The target is the bacterial enzyme exodeoxyribonuclease 10, or possibly one domain of it, with this sequence: MKITVIDFETANRSRVSACSVGIAVIEAGEITTRVERLIRPPKGFGWFLDEFIGIHGITHEAVRDAPGFDTVFQELRPHFENALLAAHNAPFDMSVLRALCSHYGIAISGDYICTLALARQRWPQLPSHDLKTVAKHLDVPFSHHKAGDDAFAAAQIIRAVQTSDGASFDEGVRPNVRRMSV

The starting design is a 92-residue minibinder: RRRYTYRLSRRERRALARLHRRGSRGASQAELRRLARRISPDFAEFFDRVMFGPDEEEQLSLLRQNGISDGEHLEDIADGFSEEELAAAFRR

Predicted complex (target, then binder):
Amino acid sequence: MKITVIDFETANRSRVSACSVGIAVIEAGEITTRVERLIRPPKGFGWFLDEFIGIHGITHEAVRDAPGFDTVFQELRPHFENALLAAHNAPFDMSVLRALCSHYGIAISGDYICTLALARQRWPQLPSHDLKTVAKHLDVPFSHHKAGDDAFAAAQIIRAVQTSDGASFDEGVRPNVRRMSV
Amino acid sequence: RRRYTYRLSRRERRALARLHRRGSRGASQAELRRLARRISPDFAEFFDRVMFGPDEEEQLSLLRQNGISDGEHLEDIADGFSEEELAAAFRR
């Protein structure tokens, strides 16, 4: 099963204000693809909160000449097809994806899982289950708040669960699977 | 529970469109807040909630109470005026 892990960074609180996206694709238990792209937010959603710049370091200048999400998604679409989607705190990233697709008239549907929920179930003993804490537990190098690195770290959570569960992985994650459609 | 509401005047609507456009073109939060205060303290509170508030649903609700659907509509409003007309909202 192909699993595509997604991470968005946003410029402001609007769900369409994505300013970067990272993906990591898992095939046969291995990460086969890692991509990070800057995104120019849509017309009317391009202001940047100082708080968010402080978190991810992406500024208005950094995305001034970047493509819009419609262009970025055309490039990334094959990775979303025939894939289980995933993200760390997936309700957020799926809300961003739904809002962006709705804004640009892109139809998409698929199943998804939340790596935050998986980490809580798998390692309940950790003091928290944010991506930094879980990445440290898994001994995964982690560059804070870069979408490609965050997607990669979240993909390593899935790989750790796949390794532990073996042949039982697909059935074991079924209760965590949710559906999204735009 | 007390729900915040604020009705924009014609001048304030134009001021909002201008400030929103400047923010979308990279103006800093400090500059935008300073300019909003030149209109009035009450407008500046509205502007702060719409642009910098913690909740997208509240941001959109405040805009829609004033007949503005979202940030794209604000750009369309700004497109309907020259830069001199937009700037006129800030003259005393």

The site is made up mostly of two target loop segments, R13 to R15 and K43 to L49, together with the helical residues D50, H60 and H103. It presents positive charges (R13, R15, K43), aromatic rings (F45, W47, F48) and two glycines (G44, G46). All structures and binding outcomes described here come from computation, and none from experiment. Each candidate is built on the running best, initially the starting design. Residues belong to the binder unless marked as the target's.

With P54→K and E75→I in place, the binder is predicted to fall far short of the running best. Loop residue P54 grazes target R13, and E75 in helix 5 rests against target K43, but the variant yields no reliable bound structure. A lysine beside an arginine and the loss of an acid beside a lysine could both be unfavorable, and the pair does not separate them.

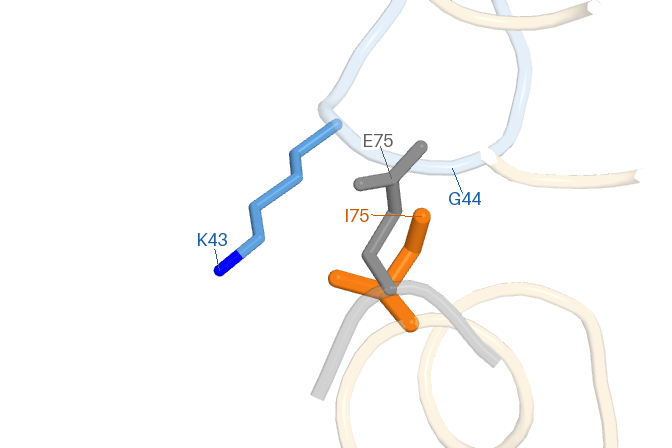
Close-up of E75→I near target K43 and G44, with the old side chain gray, the new one orange and target residues blue. Dashes in these pictures mark polar contacts in a single prediction; the discussion ignores those that don't recur across predictions.

Benchmarked against the running best, the S24→T and D76→N variant ranks higher for predicted binding. In helix 1, T24 keeps the serine's backbone hydrogen bond to target H60 and adds packing against target G44 and G46, plausibly because glycines leave room for its extra methyl group. In helix 5, N76 trades a salt bridge with target K43 for a hydrogen bond, while Q29 loses contact with target L49. Neither swap can be credited alone, and both are carried forward.

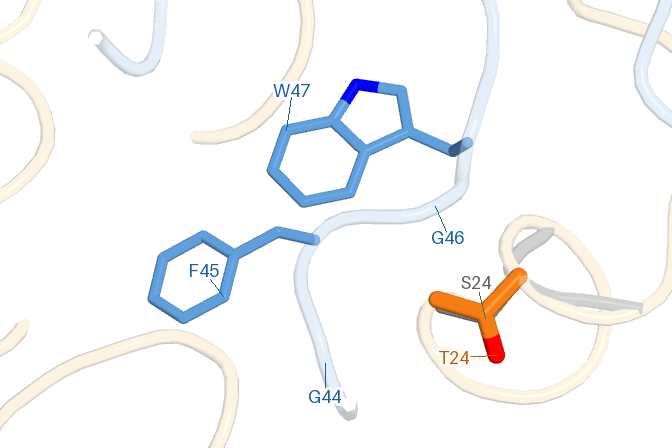
Close-up of S24→T with target G44, F45, G46 and W47.

Introducing G53→D sharply lowers the binder's predicted affinity. This loop position keeps its backbone hydrogen bond to target R13, and new contacts even appear, from P54 to target R13 and from E75 to target G44. The contacts do not explain the loss. The loop may need a backbone geometry that glycine adopts more easily than other residues.

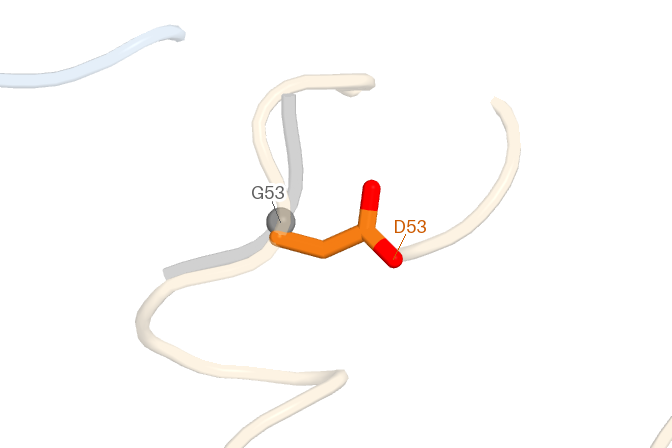
Close-up of G53→D, with no target residue near enough to be drawn.

Predicted affinity for the P54→D and Q59→N variant goes down steeply. Both original residues only brush target R13. D54 gains a salt bridge and a backbone hydrogen bond with it, whereas N59 in helix 4 makes no lasting contact. Losing the proline's rigidity may cost more than the charge pair returns, although the swap at 59 could also contribute.

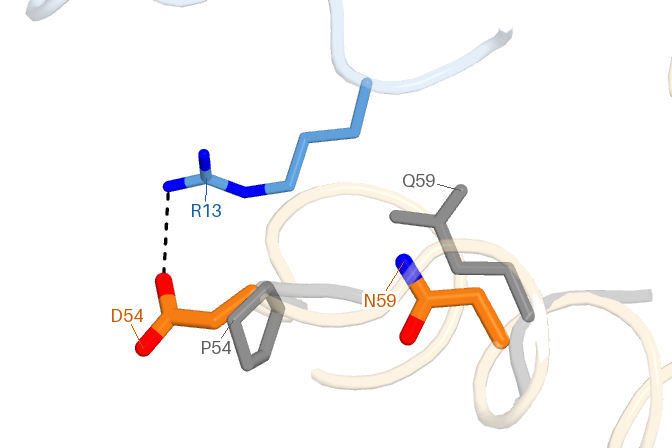
Close-up of P54→D and Q59→N with target R13.

For the modelled complex, E56→Q with D79→R is a strongly affinity-reducing change. E56 in helix 4 packs against target S14 and hydrogen bonds to it and to the backbone of target R15, and Q56 retains none of this. R79 in helix 5 gives up the aspartate's salt bridge with target K43 and bonds to target R15 and H103 instead. The binder shifts, pulling H20 away from target G44. Removing two acids that face a basic surface probably undermines the original placement.

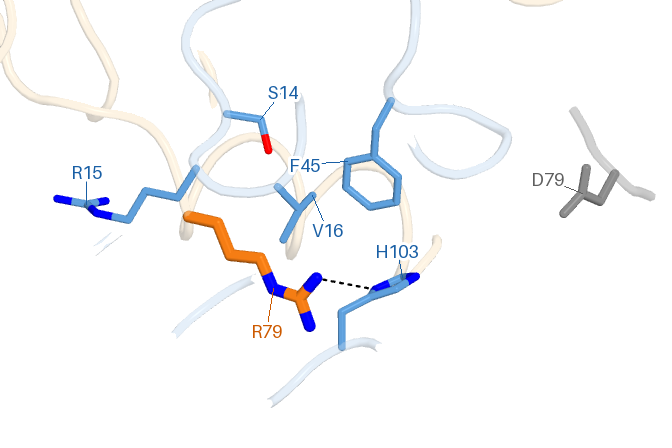
Close-up of D79→R with target S14, R15, V16, F45 and H103, the old binder laid onto the new pose.

With E56→R in place, the binder appears in the model to underperform the running best by a wide margin. The glutamate's contacts with target S14 and R15 give way to a positive charge close to target R15. The binder again moves, and despite new contacts elsewhere, H20 loses target G44 and T24 loses target G46. This single swap suggests that the acid at 56 helps hold the whole binder in position.

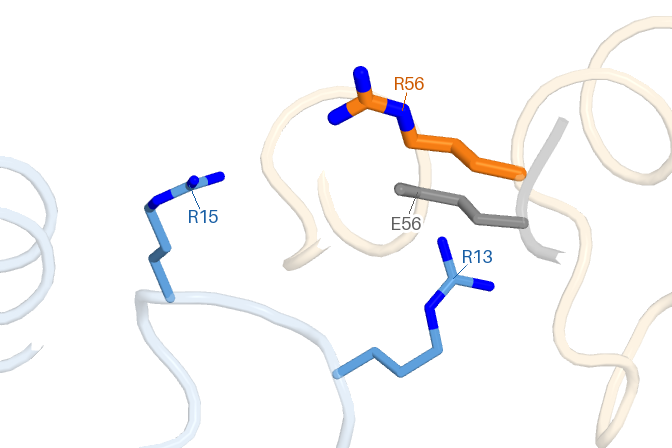
Close-up of E56→R with target R13 and R15, the old binder laid onto the new pose.

Compared with the running best, the variant with the binder's own R13→L ranks higher for computed binding. Neither side chain at this helix 1 position makes steady contact with the target, but E75 now packs against target G44 and hydrogen bonds to its backbone. The same E75 contacts accompanied G53→D, so they are not a full explanation. The effect is presumably indirect, perhaps through helix packing or reduced positive charge. L13 is carried forward.

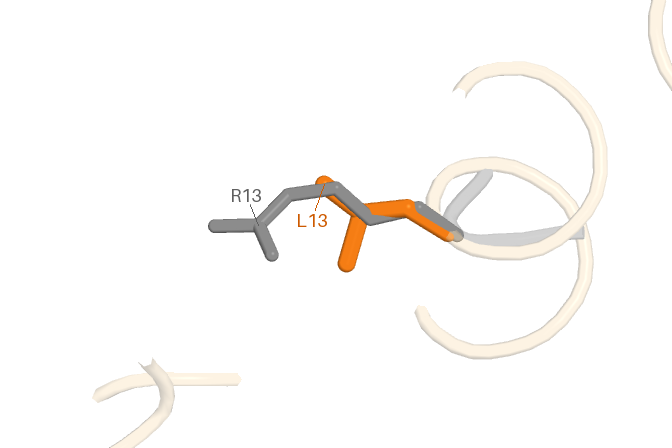
Close-up of the binder's R13→L, with no target residue near enough to be drawn.

Introducing R25→L lowers the binder's expected affinity. Both side chains, in helix 1, merely skim target H60. The changes lie elsewhere, as H20 stops packing against target W47 and M51 loses its backbone hydrogen bond to that residue. A weaker hold on the tryptophan may account for the drop, though the link to position 25 is unclear.

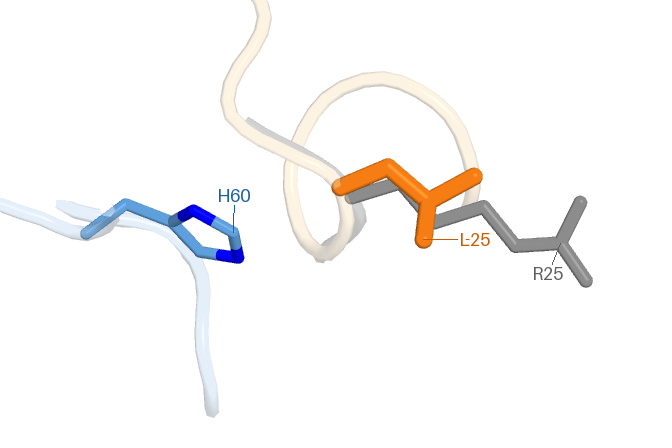
Close-up of R25→L with target H60.

Predicted affinity for the Q59→I variant falls substantially. The isoleucine packs against target R13, which the glutamine hardly reaches, while E75 loses both its packing and its hydrogen bond to target G44. A β-branched, nonpolar residue may sit poorly in helix 4 beside this charged group, and the added contact evidently does not compensate.

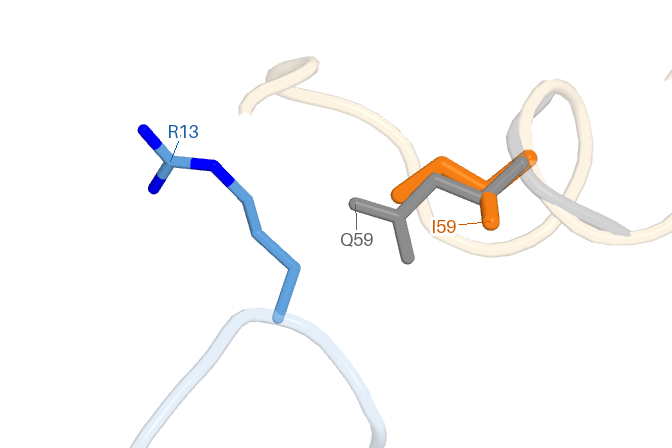
Close-up of Q59→I with target R13.

In the modelled complex, M51→I is an affinity-reducing change. This helix 3 position still packs against target W47 but no longer makes its backbone hydrogen bond there. T24 gains contact with target W47, and Q29 with target F48 and L49, without making up the difference. The flexible, unbranched methionine probably lets the backbone approach the tryptophan more closely.

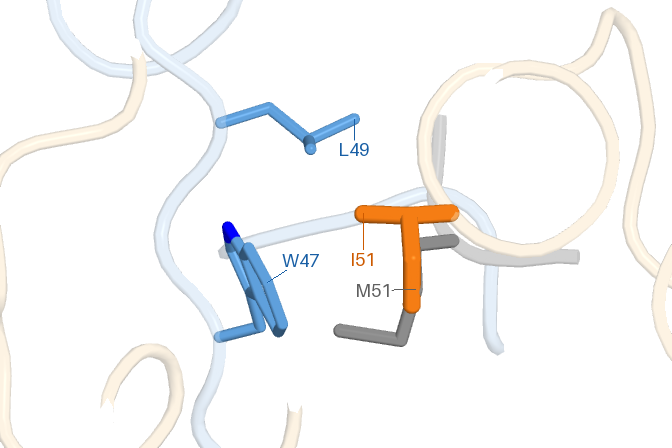
Close-up of M51→I with target W47 and L49.

With H20→G and G53→Q in place, the binder is expected to do far worse than the running best. H20 in helix 1 packs against target G44 and W47 and hydrogen bonds to the target's G44 backbone, while G53 bonds to target R13 through its own backbone. The variant cannot be placed on the target with confidence. Deleting the histidine ring is plausibly costly, but replacing G53 was already damaging by itself, so the share due to H20 is unknown.

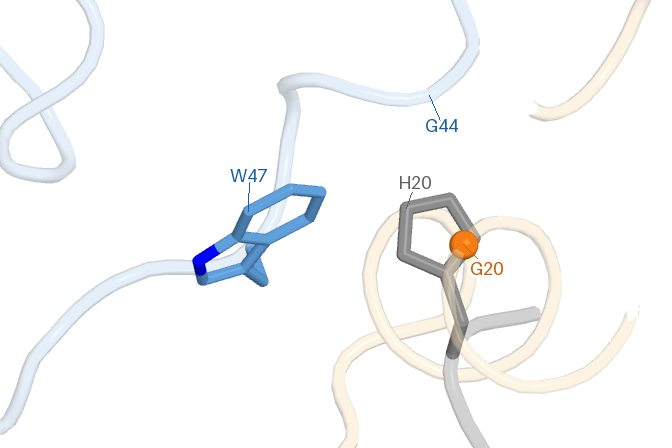
Close-up of H20→G with target G44 and W47.

Measured against the running best in the computation, the N76→L variant ranks far lower for binding. Leucine cannot reproduce the asparagine's hydrogen bond to target K43 and makes no steady contact, and neighboring E75 loses its hydrogen bond to target G44. Since both aspartate and asparagine engage the lysine, this position seems to need an oxygen that can accept a hydrogen bond.

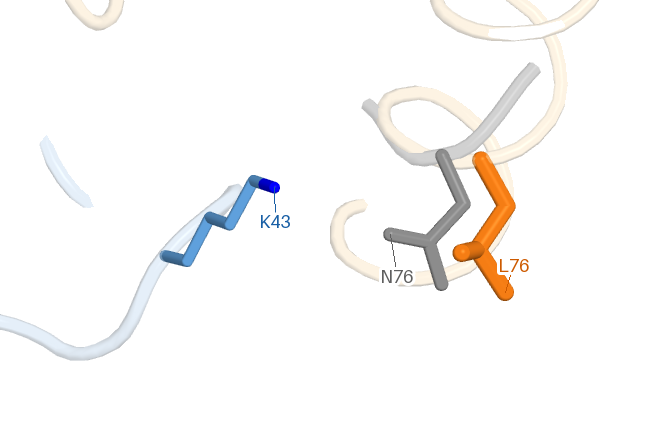
Close-up of N76→L with target K43.

Introducing F52→Q and E56→Y greatly lowers the binder's predicted affinity. The pair removes the helix 3 ring that lies against target L49 and the acid that engages target S14 and R15, and no dependable binding mode remains. The result agrees with the earlier swaps at 56, and so says little about F52 alone.

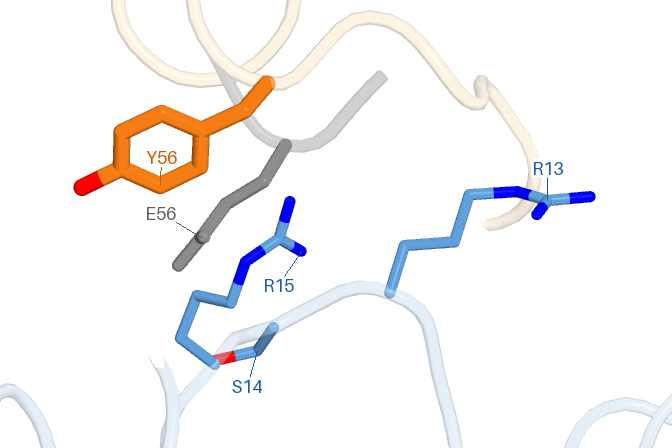
Close-up of E56→Y with target R13, S14 and R15, the variant laid onto the earlier design's pose.

Computed affinity for the Q29→K and E72→G variant drops a long way. Q29 in helix 2 packs against target D50 and hydrogen bonds to its backbone, while E72 in helix 5 lightly touches target K43, G44, F45 and H103. The variant's placement is too uncertain to assign contacts. Glycine may loosen helix 5 while removing an acid near the target's lysine, but losing Q29 could matter as well.

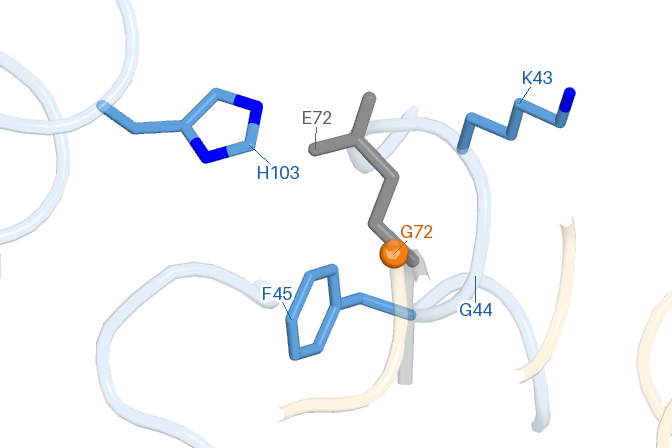
Close-up of E72→G with target K43, G44, F45 and H103, the variant laid onto the earlier design's pose.

For the binder on its target, Q59→N with D79→N is predicted to be an affinity-reducing change. N59 loses the faint contact with target R13, and N79 only grazes target K43 where the aspartate forms a salt bridge. The lost charge pair is a likely cause, though it is not isolated. The drop is milder than when Q59→N accompanied P54→D, hinting that the proline swap contributed there.

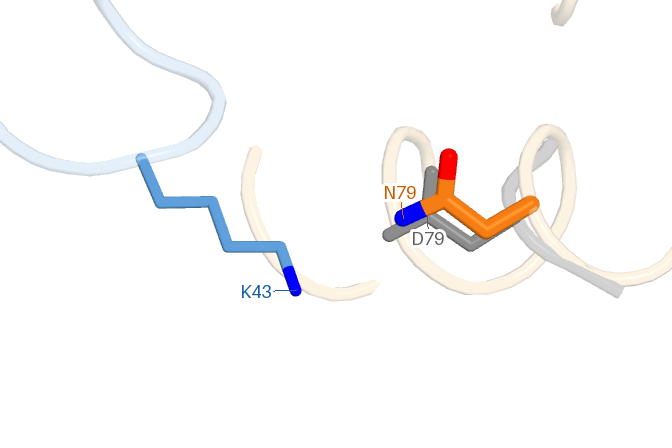
Close-up of D79→N with target K43.

With E75→H in place, the binder appears in the prediction to underperform the running best. Histidine still packs against target K43 and G44 but lacks the glutamate's hydrogen bond to the target's G44 backbone. The D79 salt bridge to target K43 also disappears, as do H20's packing and M51's backbone hydrogen bond with target W47. Filling the space seems insufficient without the carboxylate.

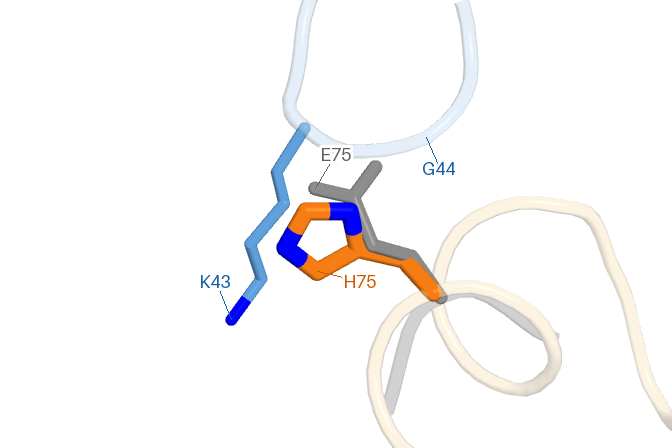
Close-up of E75→H with target K43 and G44.

Benchmarked against the running best, the G71→A variant ranks about equally for predicted binding. G71 in helix 5 scarcely reaches target G44 and F45, whereas alanine packs against both and against target W47. There is evidently room for a side chain, but a methyl group may bury too little surface to matter. The swap is not kept.

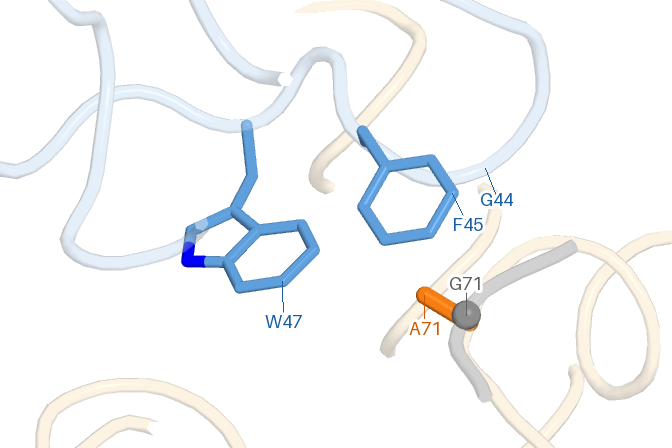
Close-up of G71→A with target G44, F45 and W47.

Introducing G71→F raises the binder's predicted affinity. The phenylalanine packs against target G44, F45 and W47, and F52 gains contact with target W47 while D70 loses its contact with target F45. Alanine reaches the same residues without benefit, so the gain probably reflects the larger nonpolar surface that a ring lays against the two target aromatics. F71 is carried forward.

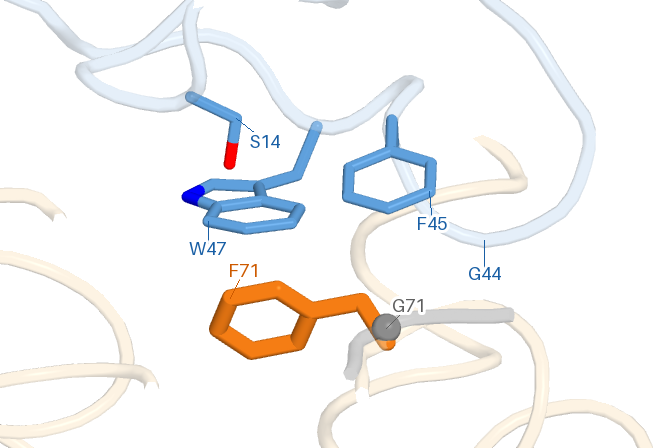
Close-up of G71→F with target S14, G44, F45 and W47.

The best design overall carries R13→L, S24→T, G71→F and D76→N. It has a confidently modelled interface and is predicted to bind far better than the starting design. Its sequence is: RRRYTYRLSRRELRALARLHRRGTRGASQAELRRLARRISPDFAEFFDRVMFGPDEEEQLSLLRQNGISDFEHLENIADGFSEEELAAAFRR

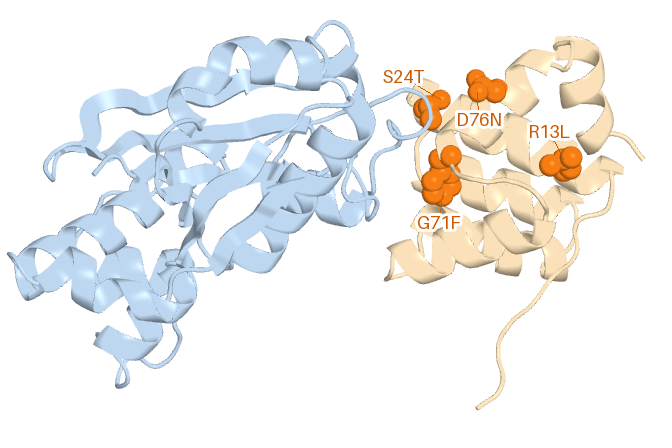
The final complex, with the target pale blue, the binder pale orange and the side chains that differ from the start as orange spheres.

The predictions favor a binder that covers the target's G44 to L49 stretch with close packing and meets the basic residues on either side with acidic or polar groups. The packing comes from a large aromatic at 71, an unbranched methionine at 51, and H20, T24 and F52, although those three are never swapped alone. Q29 adds a hydrogen bond to the backbone of target D50. Around target K43, the favored arrangement is a glutamate at 75, a hydrogen bond acceptor at 76 and probably an acid at 79. At target S14 and R15 it is a glutamate at 56, with G53 and probably P54 preserved in the preceding loop. Away from the interface, leucine is preferred to arginine at binder position 13, but not at 25.

The predictions disfavor positive charge facing target R15, nonpolar replacements at 59 and 76, and the aspartate or glutamine tried in place of G53. They also argue against gaining a new contact at the expense of the hydrogen bonds to target G44 and W47.